# Binding a bacterial glycosyltransferase with a minibinder

A phenylalanine sits in a loop at the centre of this site on a bacterial glycosyltransferase family 1 protein, with other aromatic residues and several acidic side chains around it. The binder is a helical protein of 69 residues. Every structure and effect described here comes from computational prediction, and none is measured.

Target sequence: MRILQLIYETPESPFGFGGAGVRAYEIYRRLKKRHDITFLALKYRDVRDGQHDGLQHTFVGIESKSLSWSVLCYTVKAAKFVRRHGDAFDIIIENFLPATPFFSRFLTKTPVVLQVQGIMERHSLKKFSLFYSFPLFLVEQFYPLLYRKFIFVSPVTKEKVLAKVKGAVALCPVIPNGINDELLDVPAEDDNYILFLSRIDIYTKGLDLLVRAFEKLNEEFADIDLVLAGYEFDPFDALVSKLSPAVKRRVRYAGFVAGQEKVRLLSRAKFFVLPSRHESSPISILEAAACGKPVLVSDIPELQFVEENGFGLCFRSGSVDDLAEKMELLIEDPSQRQRMGGSGKNFAKNFSWDTIALQFEDALRSVVASPR

Starting binder: MSEEKYKRAENKMMLLYNLKLIKRLLANPPEDIERIRRFREKVKRLVKKFGLPPELEEIYKEVMSDKRV

Predicted structure:
């Protein structure tokens, strides 16, 4: 099949590269052996069309330091590309972002599937100013109503979106994110640190809850560190500024980690923690599970699968006291950590990127074979 | 597509984000000045292992040549 992927993220973009980008590259680097794949991506300084990271790219937009201006121009020029060239493809995958409403379904005869990785709902209104947030919130609420064919990354996101869509939905499979199989073979160790691995976004990722809970831990656990790793969205110093000096020395920031450094941090941790107020489908939970690590998460619907599948615990979202209690439970019981680690590895075996890529390919074949 | 090209992009991103972190720390130095040295040593180790991509040379020179720390 000739596949057009509408996604603005690329690994080398000055504007960042997140979970949506990782998913796209992991799937398509496997599918390129059987399919002709083109990314329609956001233009930035010194980039040229052609092979990037072994995948064909066409870059559209303008060269700007402003993300908002770049995304606006990308959206307009990508929509024009679909109108002019969309009929040359067998299928188009539009990644849903409120900031990039391409309306691509209406611009071509080619089948278009809307891939929805997550929705922020009212969270965007609380996090950003109303002048920026309200138009994006409206797009998030109404834009999916324009589509009949979907790929969802999580069952919870599927339920939320389909509750709003009343028309006949032709296709709506759930195709989750995956992990690299090599993680399953890494020996697990149990060193004296708790690991958080995600962007440093204090409110969204619940880091304020985490450091307060960590400060409340019994002094008999004073030899245990808290290690944070990931992109510094919010300043780390703002997060730790009010901690007592003794606790502050035990909260460490490793910077951005990837590759073998990420694997070492995951595999050696006592347990992994992701205390988020909002999540969609965090890859890091699956990676921690694959490394045989217990997982402590909030009880939001998107994360309840951790406890349900026996590889971690949930704490009541927003509760510092419950988070601290669950942290102490995991610290005090090495046998429970070992059992959860084993359950996590067994769970993660079902999420190989090879398996996920085959499911995604089958979904695309179903889209092409189905009526418009 | 080769996995080698994807790994190069991942390595570039790791260098970029840690260089940006050093730049922020130099602009607003933390109480623990040793953090800047630790991240500089991390970047030096990564450059030794992967090489320095040409598109990162300007920011590398800016943050690694600053003698405030």
């Amino acid at each position: 099949m000739r596949i057009l992927q509408l996604i603005y993220e690329t690994p080398e973009s000055p504007f960042g590269f997140g979970g949506a980008g990782v998913r796209a590259y992991e799937i398509y680097r496997r599918l390129k052996k059987r399919h002709d794949i083109t990314f329609l991506a956001l233009k930035y300084r010194d980039v040229r069309d052609g092979q990037h990271d072994g995948l064909q790219h066409t870059f559209v937009g303008i060269e700007s330091k402003s993300l908002s201006w770049s995304v606006l121009c990308y959206t307009v020029k990508a929509a024009k590309f679909v109108r002019r060239h969309g009929d040359a493809f067998d299928i188009i995958i539009e990644n849903f972002l409120p900031a990039t409403p391409f309306f691509s379904r209406f611009l071509t005869k080619t089948p278009v599937v809307l891939q929805v990785q997550g929705i922020m709902e009212r969270h965007s209104l609380k996090k950003f100013s109303l002048f920026y947030s309200f138009p994006l919130f409206l797009v998030e609420q109404f834009y999916p109503l324009l589509y009949r064919k979907f790929i969802f990354v999580s069952p919870v996101t599927k339920e939320k979106v389909l509750a709003k869509v009343k028309g006949a939905v032709a296709l709506c499979p759930v195709i989750p994110n995956g992990i690299n199989d090599e993680l399953l073979d890494v020996p697990a160790e149990d060193d004296n640190y708790i690991l958080f691995l995600s962007r440093i976004d204090i409110y969204t990722k619940g880091l304020d809850l985490l450091v307060r809970a960590f400060e409340k831990l019994n002094e008999e656990f004073a030899d245990i560190d808290l290690v944070l790793a990931g992109y510094e969205f919010d300043p780390f110093d703002a997060l730790v500024s009010k901690l007592s000096p003794a606790v502050k020395r035990r909260v460490r920031y490793a910077g951005f980690v990837a590759g073998q450094e990420k694997v070492r941090l995951l595999s050696r941790a006592k347990f992994f923690v992701l205390p988020s107020r909002h999540e969609s489908s965090p890859i890091s939970i699956l990676e921690a599970a694959a490394c045989g690590k217990p997982v402590l998460v909030s009880d939001i619907p998107e994360l309840q699968f951790v406890e349900e599948n026996g590889f971690g615990l949930c704490f009541r979202s927003g509760s510092v006291d419950d988070l601290a209690e669950k942290m102490e439970l995991l610290i005090e019981d090495p046998s429970q950590r070992q059992r959860m680690g084993g359950s996590g590895k067994n769970f993660a075996k079902n999420f190989s990127w090879d398996t996920i890529a085959l499911q995604f390919e089958d979904a695309l074949r179903s889209v092409v074979a189905s009526p418009r | 597509m080769s996995e080698e090209k994807y790994k190069r992009a991942e390595n570039k991103m790791m260098l970029l984000y840690n260089l940006k972190l050093i730049k922020r720390l130099l602009a607003n130095p933390p109480e623990d000045i040793e953090r800047i040295r630790r991240f500089r040593e991390k970047v030096k180790r990564l450059v030794k292992k992967f090489g320095l991509p040409p598109e990162l040379e300007e920011i590398y020179k800016e943050v690694m040549s600053d003698k405030r720390v």

At the start, Met13, Met14, Tyr17 and Asn18 of the binder's first helix gather around that phenylalanine, target Phe256. From the binder's second helix, Phe39 and Lys42 meet the same stretch of the target.

## 1. E10D/K42E/E55R

Is E10D/K42E/E55R expected to increase the binder's affinity for the target?

No; a decrease is expected. Binder Lys42 hydrogen-bonds to the backbone of target Ala254 and Phe256 and forms a salt bridge with Glu261. Glutamate loses these links and puts like charges together, a plausible cause of the decline, though the substitutions are not separated. In the first helix, Asp10 only grazes target Ala258, where Glu10 rests. A new salt bridge from third-helix Arg55 to target Glu12 does not rescue the variant.

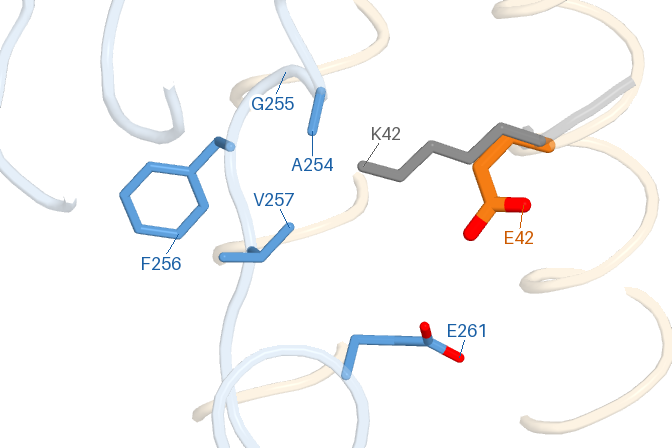
K42E, with the old side chain in gray, the new one in orange, and target residues including Ala254, Phe256 and Glu261 in blue. Only one of the repeated predictions is pictured each time, with dashes for its possible hydrogen bonds; the text goes by what most predictions agree on, which may be fewer bonds.

## 2. K12Y/M14Q/F39Q

If the starting design acquires K12Y/M14Q/F39Q, which direction would binding move?

Sharply downward, by prediction. Originally, binder Met14 lies against target Phe256, Val257 and Ala258, binder Phe39 covers target Tyr253, Ala254 and Gly255, and binder Lys12 just brushes target Glu12. The variant cannot be placed reliably, so its contacts are unknown. Losing the Phe39 ring may matter, but no single substitution can be blamed.

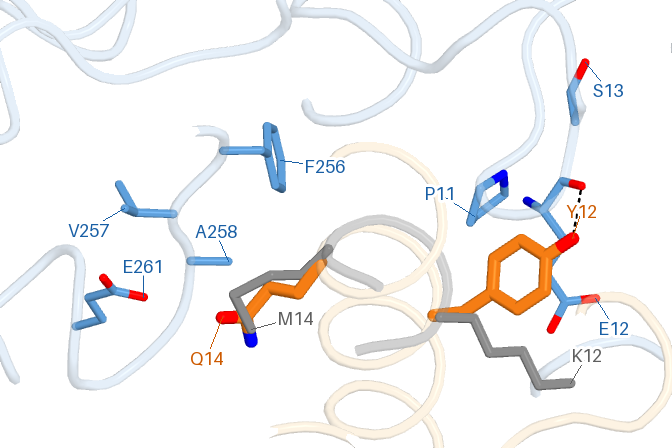
M14Q and K12Y, with target residues including Glu12, Phe256, Val257 and Ala258.

## 3. E3I/K5E/E31Y

If we swap in E3I/K5E/E31Y, does the binder hold onto the target any differently?

Yes, its predicted hold weakens. First-helix Lys5 lies against target Asp53, whereas Glu5 keeps no lasting contact, perhaps because the acids repel. In the binder's loops, Tyr31 gives up a salt bridge with target Lys248, and Ile3 loses a faint contact with target Arg29. Any of these losses could contribute.

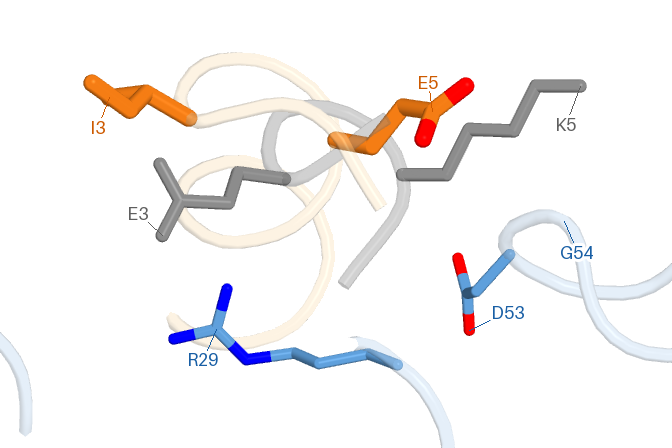
K5E and E3I, with target Arg29, Asp53 and Gly54.

## 4. K42D

Is K42D expected to raise affinity?

No; it is expected to lower it. Aspartate cannot donate lysine's hydrogen bonds to the target backbone or pair with target Glu261. The binder shifts, with its Asp42 pairing with target Arg252 and its Arg45 taking over Glu261. This isolated substitution suggests that an acid suits position 42 poorly, in agreement with variant 1.

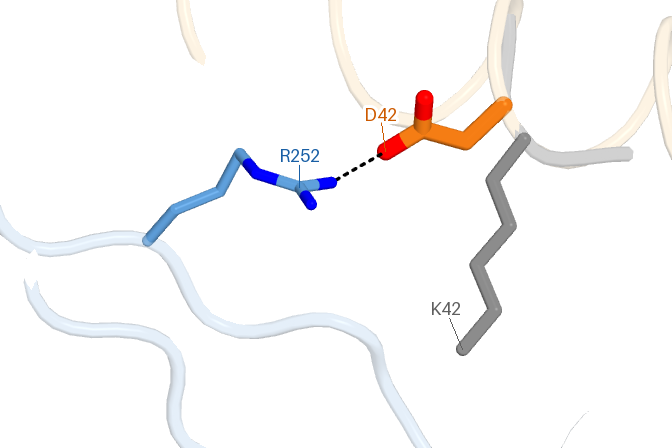
K42D beside target Arg252, with the old binder laid onto the new pose.

## 5. M14F/K20Y/K42R

Suppose the best design so far, still the starting one, gains M14F/K20Y/K42R. Which way would binding go?

Far downward, the prediction says, and no dependable bound arrangement emerges. Binder Lys20, in the first helix, has no stable partner to lose, but Met14 and Lys42 both meet the target's Phe256 loop. Arginine preserves the positive charge, so larger groups crowding that loop are one possible explanation.

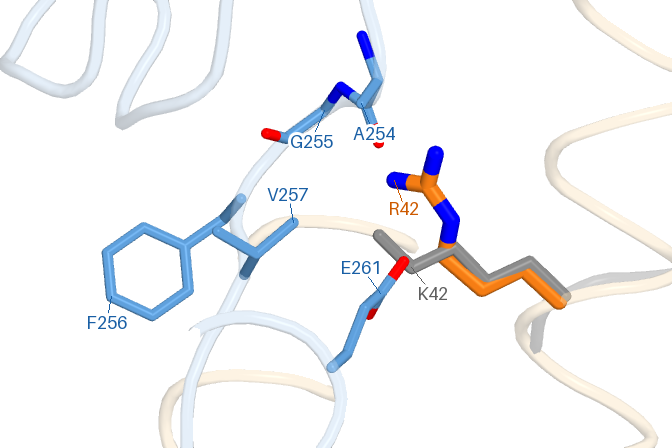
K42R laid onto the earlier design's pose, near target Ala254, Phe256 and Glu261.

## 6. E55Q

With E55Q swapped in, does the binder grip any differently?

Not really; predicted binding is about the same. Third-helix Glu55 has no consistent target contact, while Gln55 leans against target Tyr44. An added contact evidently need not bring a gain, and the substitution is not kept.

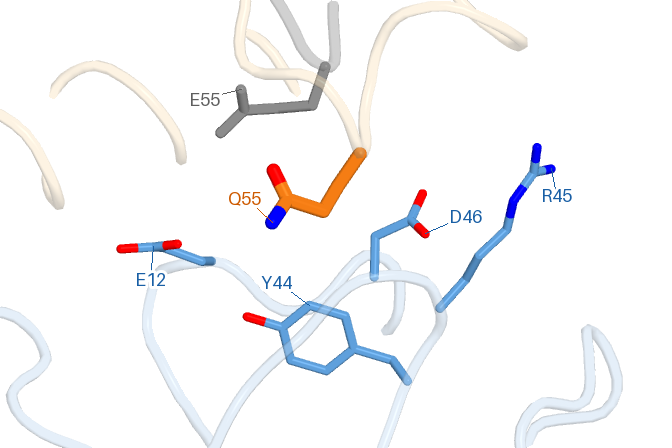
E55Q, with target Glu12, Tyr44, Arg45 and Asp46.

## 7. E10F/M14F/L21F

Should we expect higher affinity from E10F/M14F/L21F?

No; a large decrease is expected. Along the first helix, Glu10 and Met14 originally meet the target's Phe256 loop, and Leu21 fits against target Glu232 and Tyr253. The variant has no trustworthy placement. The rigid rings may be too bulky for this face, although their individual effects are unknown.

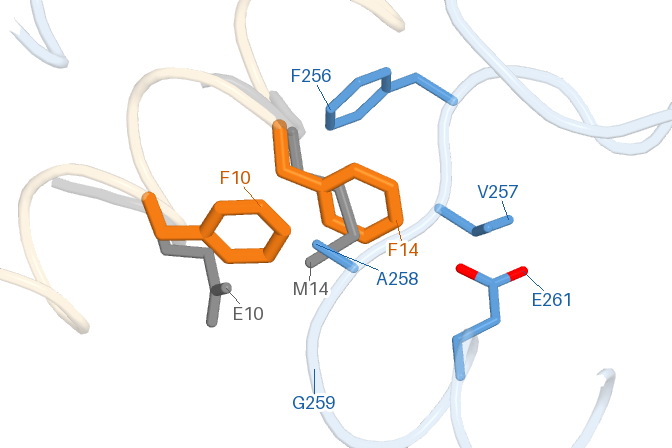
M14F and E10F laid onto the earlier design's pose, near target Phe256, Val257 and Ala258.

## 8. P30S

Were the binder to acquire P30S, where would binding move?

Downward, most likely, according to the model. Binder Pro30 sits in a loop and lightly touches target Asp237, a contact serine does not maintain. Neighbouring binder Glu31 loses its salt bridge with target Lys248 and ends up near the like-charged Asp237. Proline restricts the backbone, so it may help by holding this loop in shape.

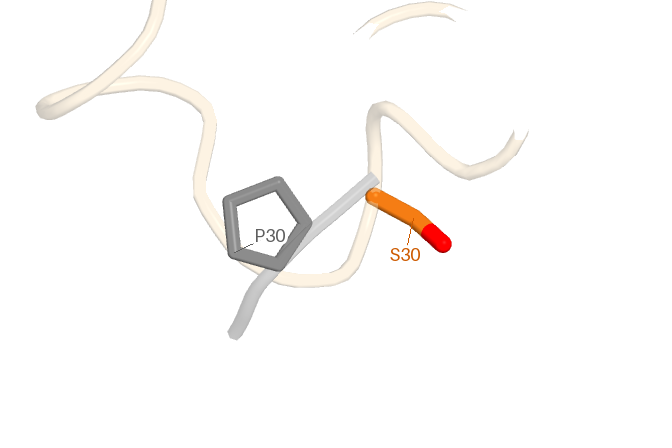
P30S, with the old binder laid onto the new pose and no target residue close enough to draw.

## 9. Y6W/R24Q/P30Y

Does swapping in Y6W/R24Q/P30Y alter the binder's hold?

Yes, it is predicted to hold far less well, and its position becomes uncertain. In the starting first helix, Tyr6 rests on target Tyr25, and Arg24 forms salt bridges with target Glu232 and Asp237. Neutral glutamine cannot replace that charge pairing, but the larger tryptophan and the loss of the loop proline could also contribute.

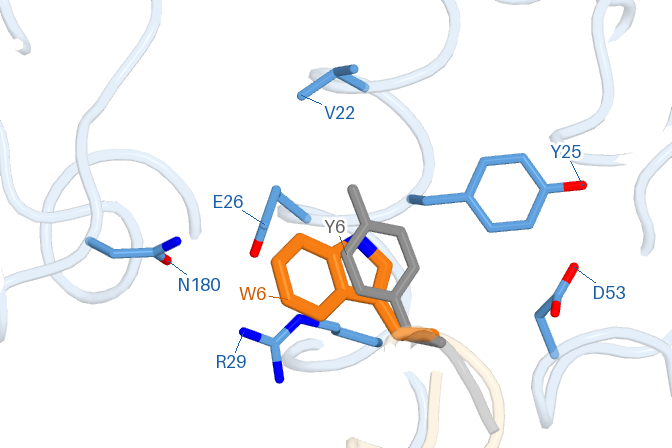
Y6W laid onto the earlier design's pose, near target Val22, Tyr25, Glu26 and Arg29.

## 10. K5E/Y17F/N18I/K42F

Is K5E/Y17F/N18I/K42F expected to strengthen binding?

No; a steep drop is expected, with no reliable complex to inspect. Binder Asn18 and Lys42 both hydrogen-bond to the backbone of target Phe256, which isoleucine and phenylalanine side chains cannot do. That may leave backbone groups without partners. The binder also loses its Tyr17 hydroxyl and gains an acid at the position facing target Asp53, so the cause stays unresolved.

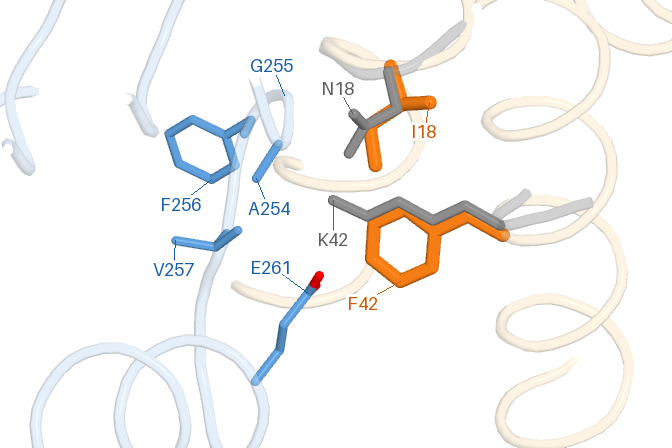
K42F and N18I laid onto the earlier design's pose, near target Ala254, Phe256 and Glu261.

## 11. Y17K

If the best design so far takes on Y17K, which direction would binding move?

Downward, as modelled. First-helix Tyr17 nestles against target Tyr231 and Phe256, and lysine reaches the same residues, so the contacts alone do not explain the loss. A broad ring probably fits these aromatic neighbours better than a flexible, charged chain.

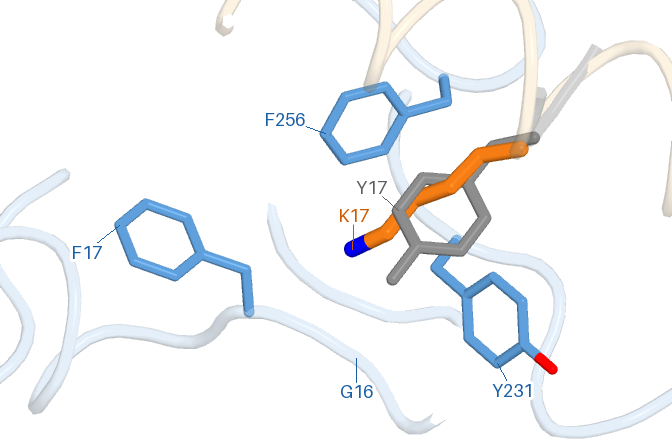
Y17K, with target Gly16, Phe17, Tyr231 and Phe256.

## 12. K12Y

If we swap in K12Y alone, does the binder hold on differently?

Not really; the computed hold is much as before, and lysine stays. First-helix Lys12 only skims target Glu12, and tyrosine finds no lasting partner. This suggests that K12Y by itself does not account for variant 2.

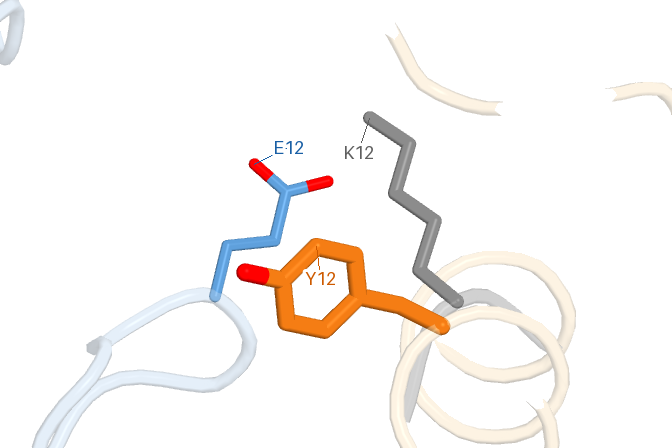
K12Y beside target Glu12.

## 13. K5L

Is K5L expected to increase affinity?

Yes, an increase is expected, and this becomes the best design so far. Near the start of the first helix, Leu5 lies against target Asp53 just as lysine does, so the partner offers no clear explanation. The position may reward nonpolar packing more than charge, which would also fit the declines in variants containing K5E.

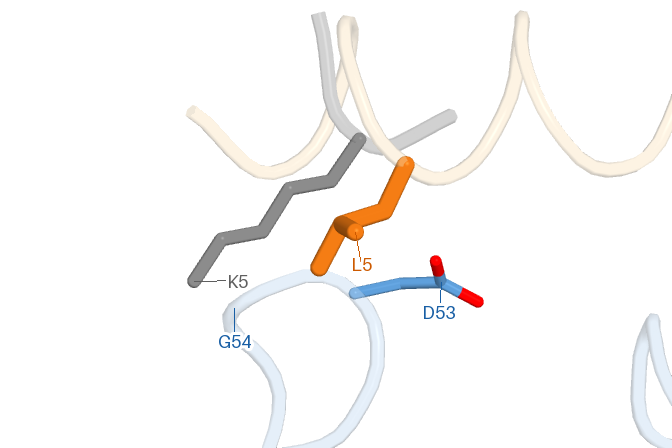
K5L, with target Asp53 and Gly54.

## 14. M14Q/D32H/R35Y

If the design carrying K5L also acquires M14Q/D32H/R35Y, which way would binding move?

Upward, by prediction, and all three substitutions are carried forward. Binder Gln14 stays against target Phe256 and Ala258 but releases Val257. Second-helix Tyr35 keeps arginine's contact with target Phe236 while giving up the salt bridge to Asp237. In the binder loop, His32 replaces an acid and lightly touches that same aspartate.

Aromatic packing and reduced repulsion may help, but neither is isolated. Since Gln14 is tolerated here, F39Q becomes the likelier suspect in variant 2.

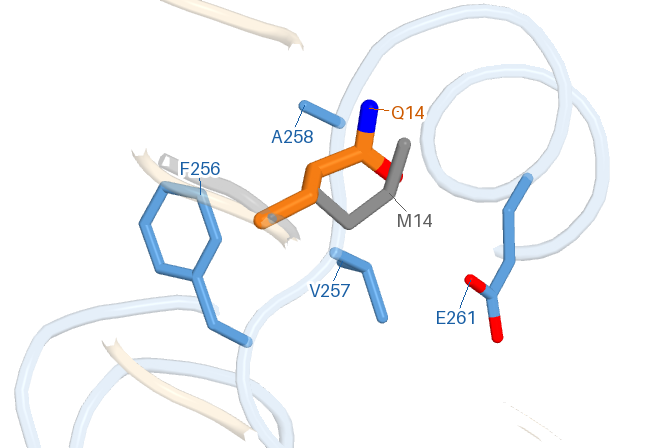
M14Q, with target Phe256, Val257, Ala258 and Glu261.

## 15. E4D/Y6V/K12R/P29L

If we add E4D/Y6V/K12R/P29L to the best design so far, does its hold change?

Yes, it is predicted to hold on better, and the substitutions are kept. In the preceding design, binder loop residue Glu4 lies near the like-charged target Asp53; Asp4 instead forms a salt bridge with target Arg29. Binder Tyr6, by now against target Phe17 and Val22, gives way to a valine against Val22 and Glu26, while binder Ala9 picks up target Phe17.

Binder Arg12 trades lysine's hydrogen bond to the target Glu12 backbone for glancing contacts with Ser13 and Pro14. Binder loop position 29 has no steady partner before or after. Better charge pairing and a closer helix fit may explain the gain, but the credit belongs to the set.

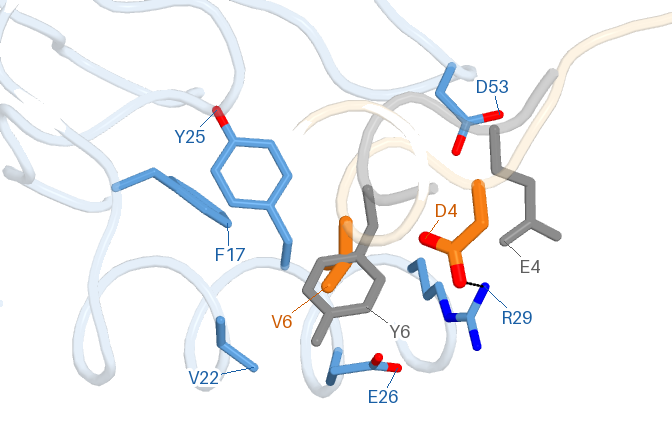
Y6V and E4D, with target residues including Phe17, Val22, Glu26, Arg29 and Asp53.

## The resulting design and what the target favors

The best design overall is variant 15, carrying E4D/K5L/Y6V/K12R/M14Q/P29L/D32H/R35Y. Its predicted binding is far better than the starting design's, and its interface is modelled with confidence.

Final binder: MSEDLVKRAENRMQLLYNLKLIKRLLANLPEHIEYIRRFREKVKRLVKKFGLPPELEEIYKEVMSDKRV

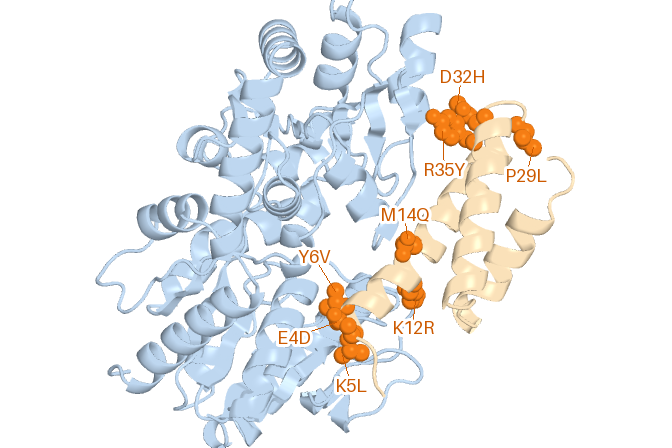
The final complex, with the target in pale blue, the binder in pale orange, and side chains that differ from the start as orange spheres.

The predictions favor a binder that both covers target Phe256 and bonds to its backbone. Binder Met13 and an aromatic residue at 17 supply the cover, with methionine or glutamine at 14. Asn18 and Lys42 supply the hydrogen bonds, and the lysine also pairs with target Glu261.

Beside this centre, the favored design sets Leu21, Tyr35 and Phe39 against the patch around target Phe236 and Tyr253, with Arg24 facing target Glu232 and Asp237. Near the binder's amino terminus, leucine is favored at 5, while Asp4 and Val6 have support only as part of a group.

The predictions argue against an acid at binder position 42, lysine at 17 and serine in place of Pro30. Less certainly, because these come in combinations, they discourage an acid at 5, phenylalanine at 14, and removing the polar groups at 18 and 24 or the ring at 39.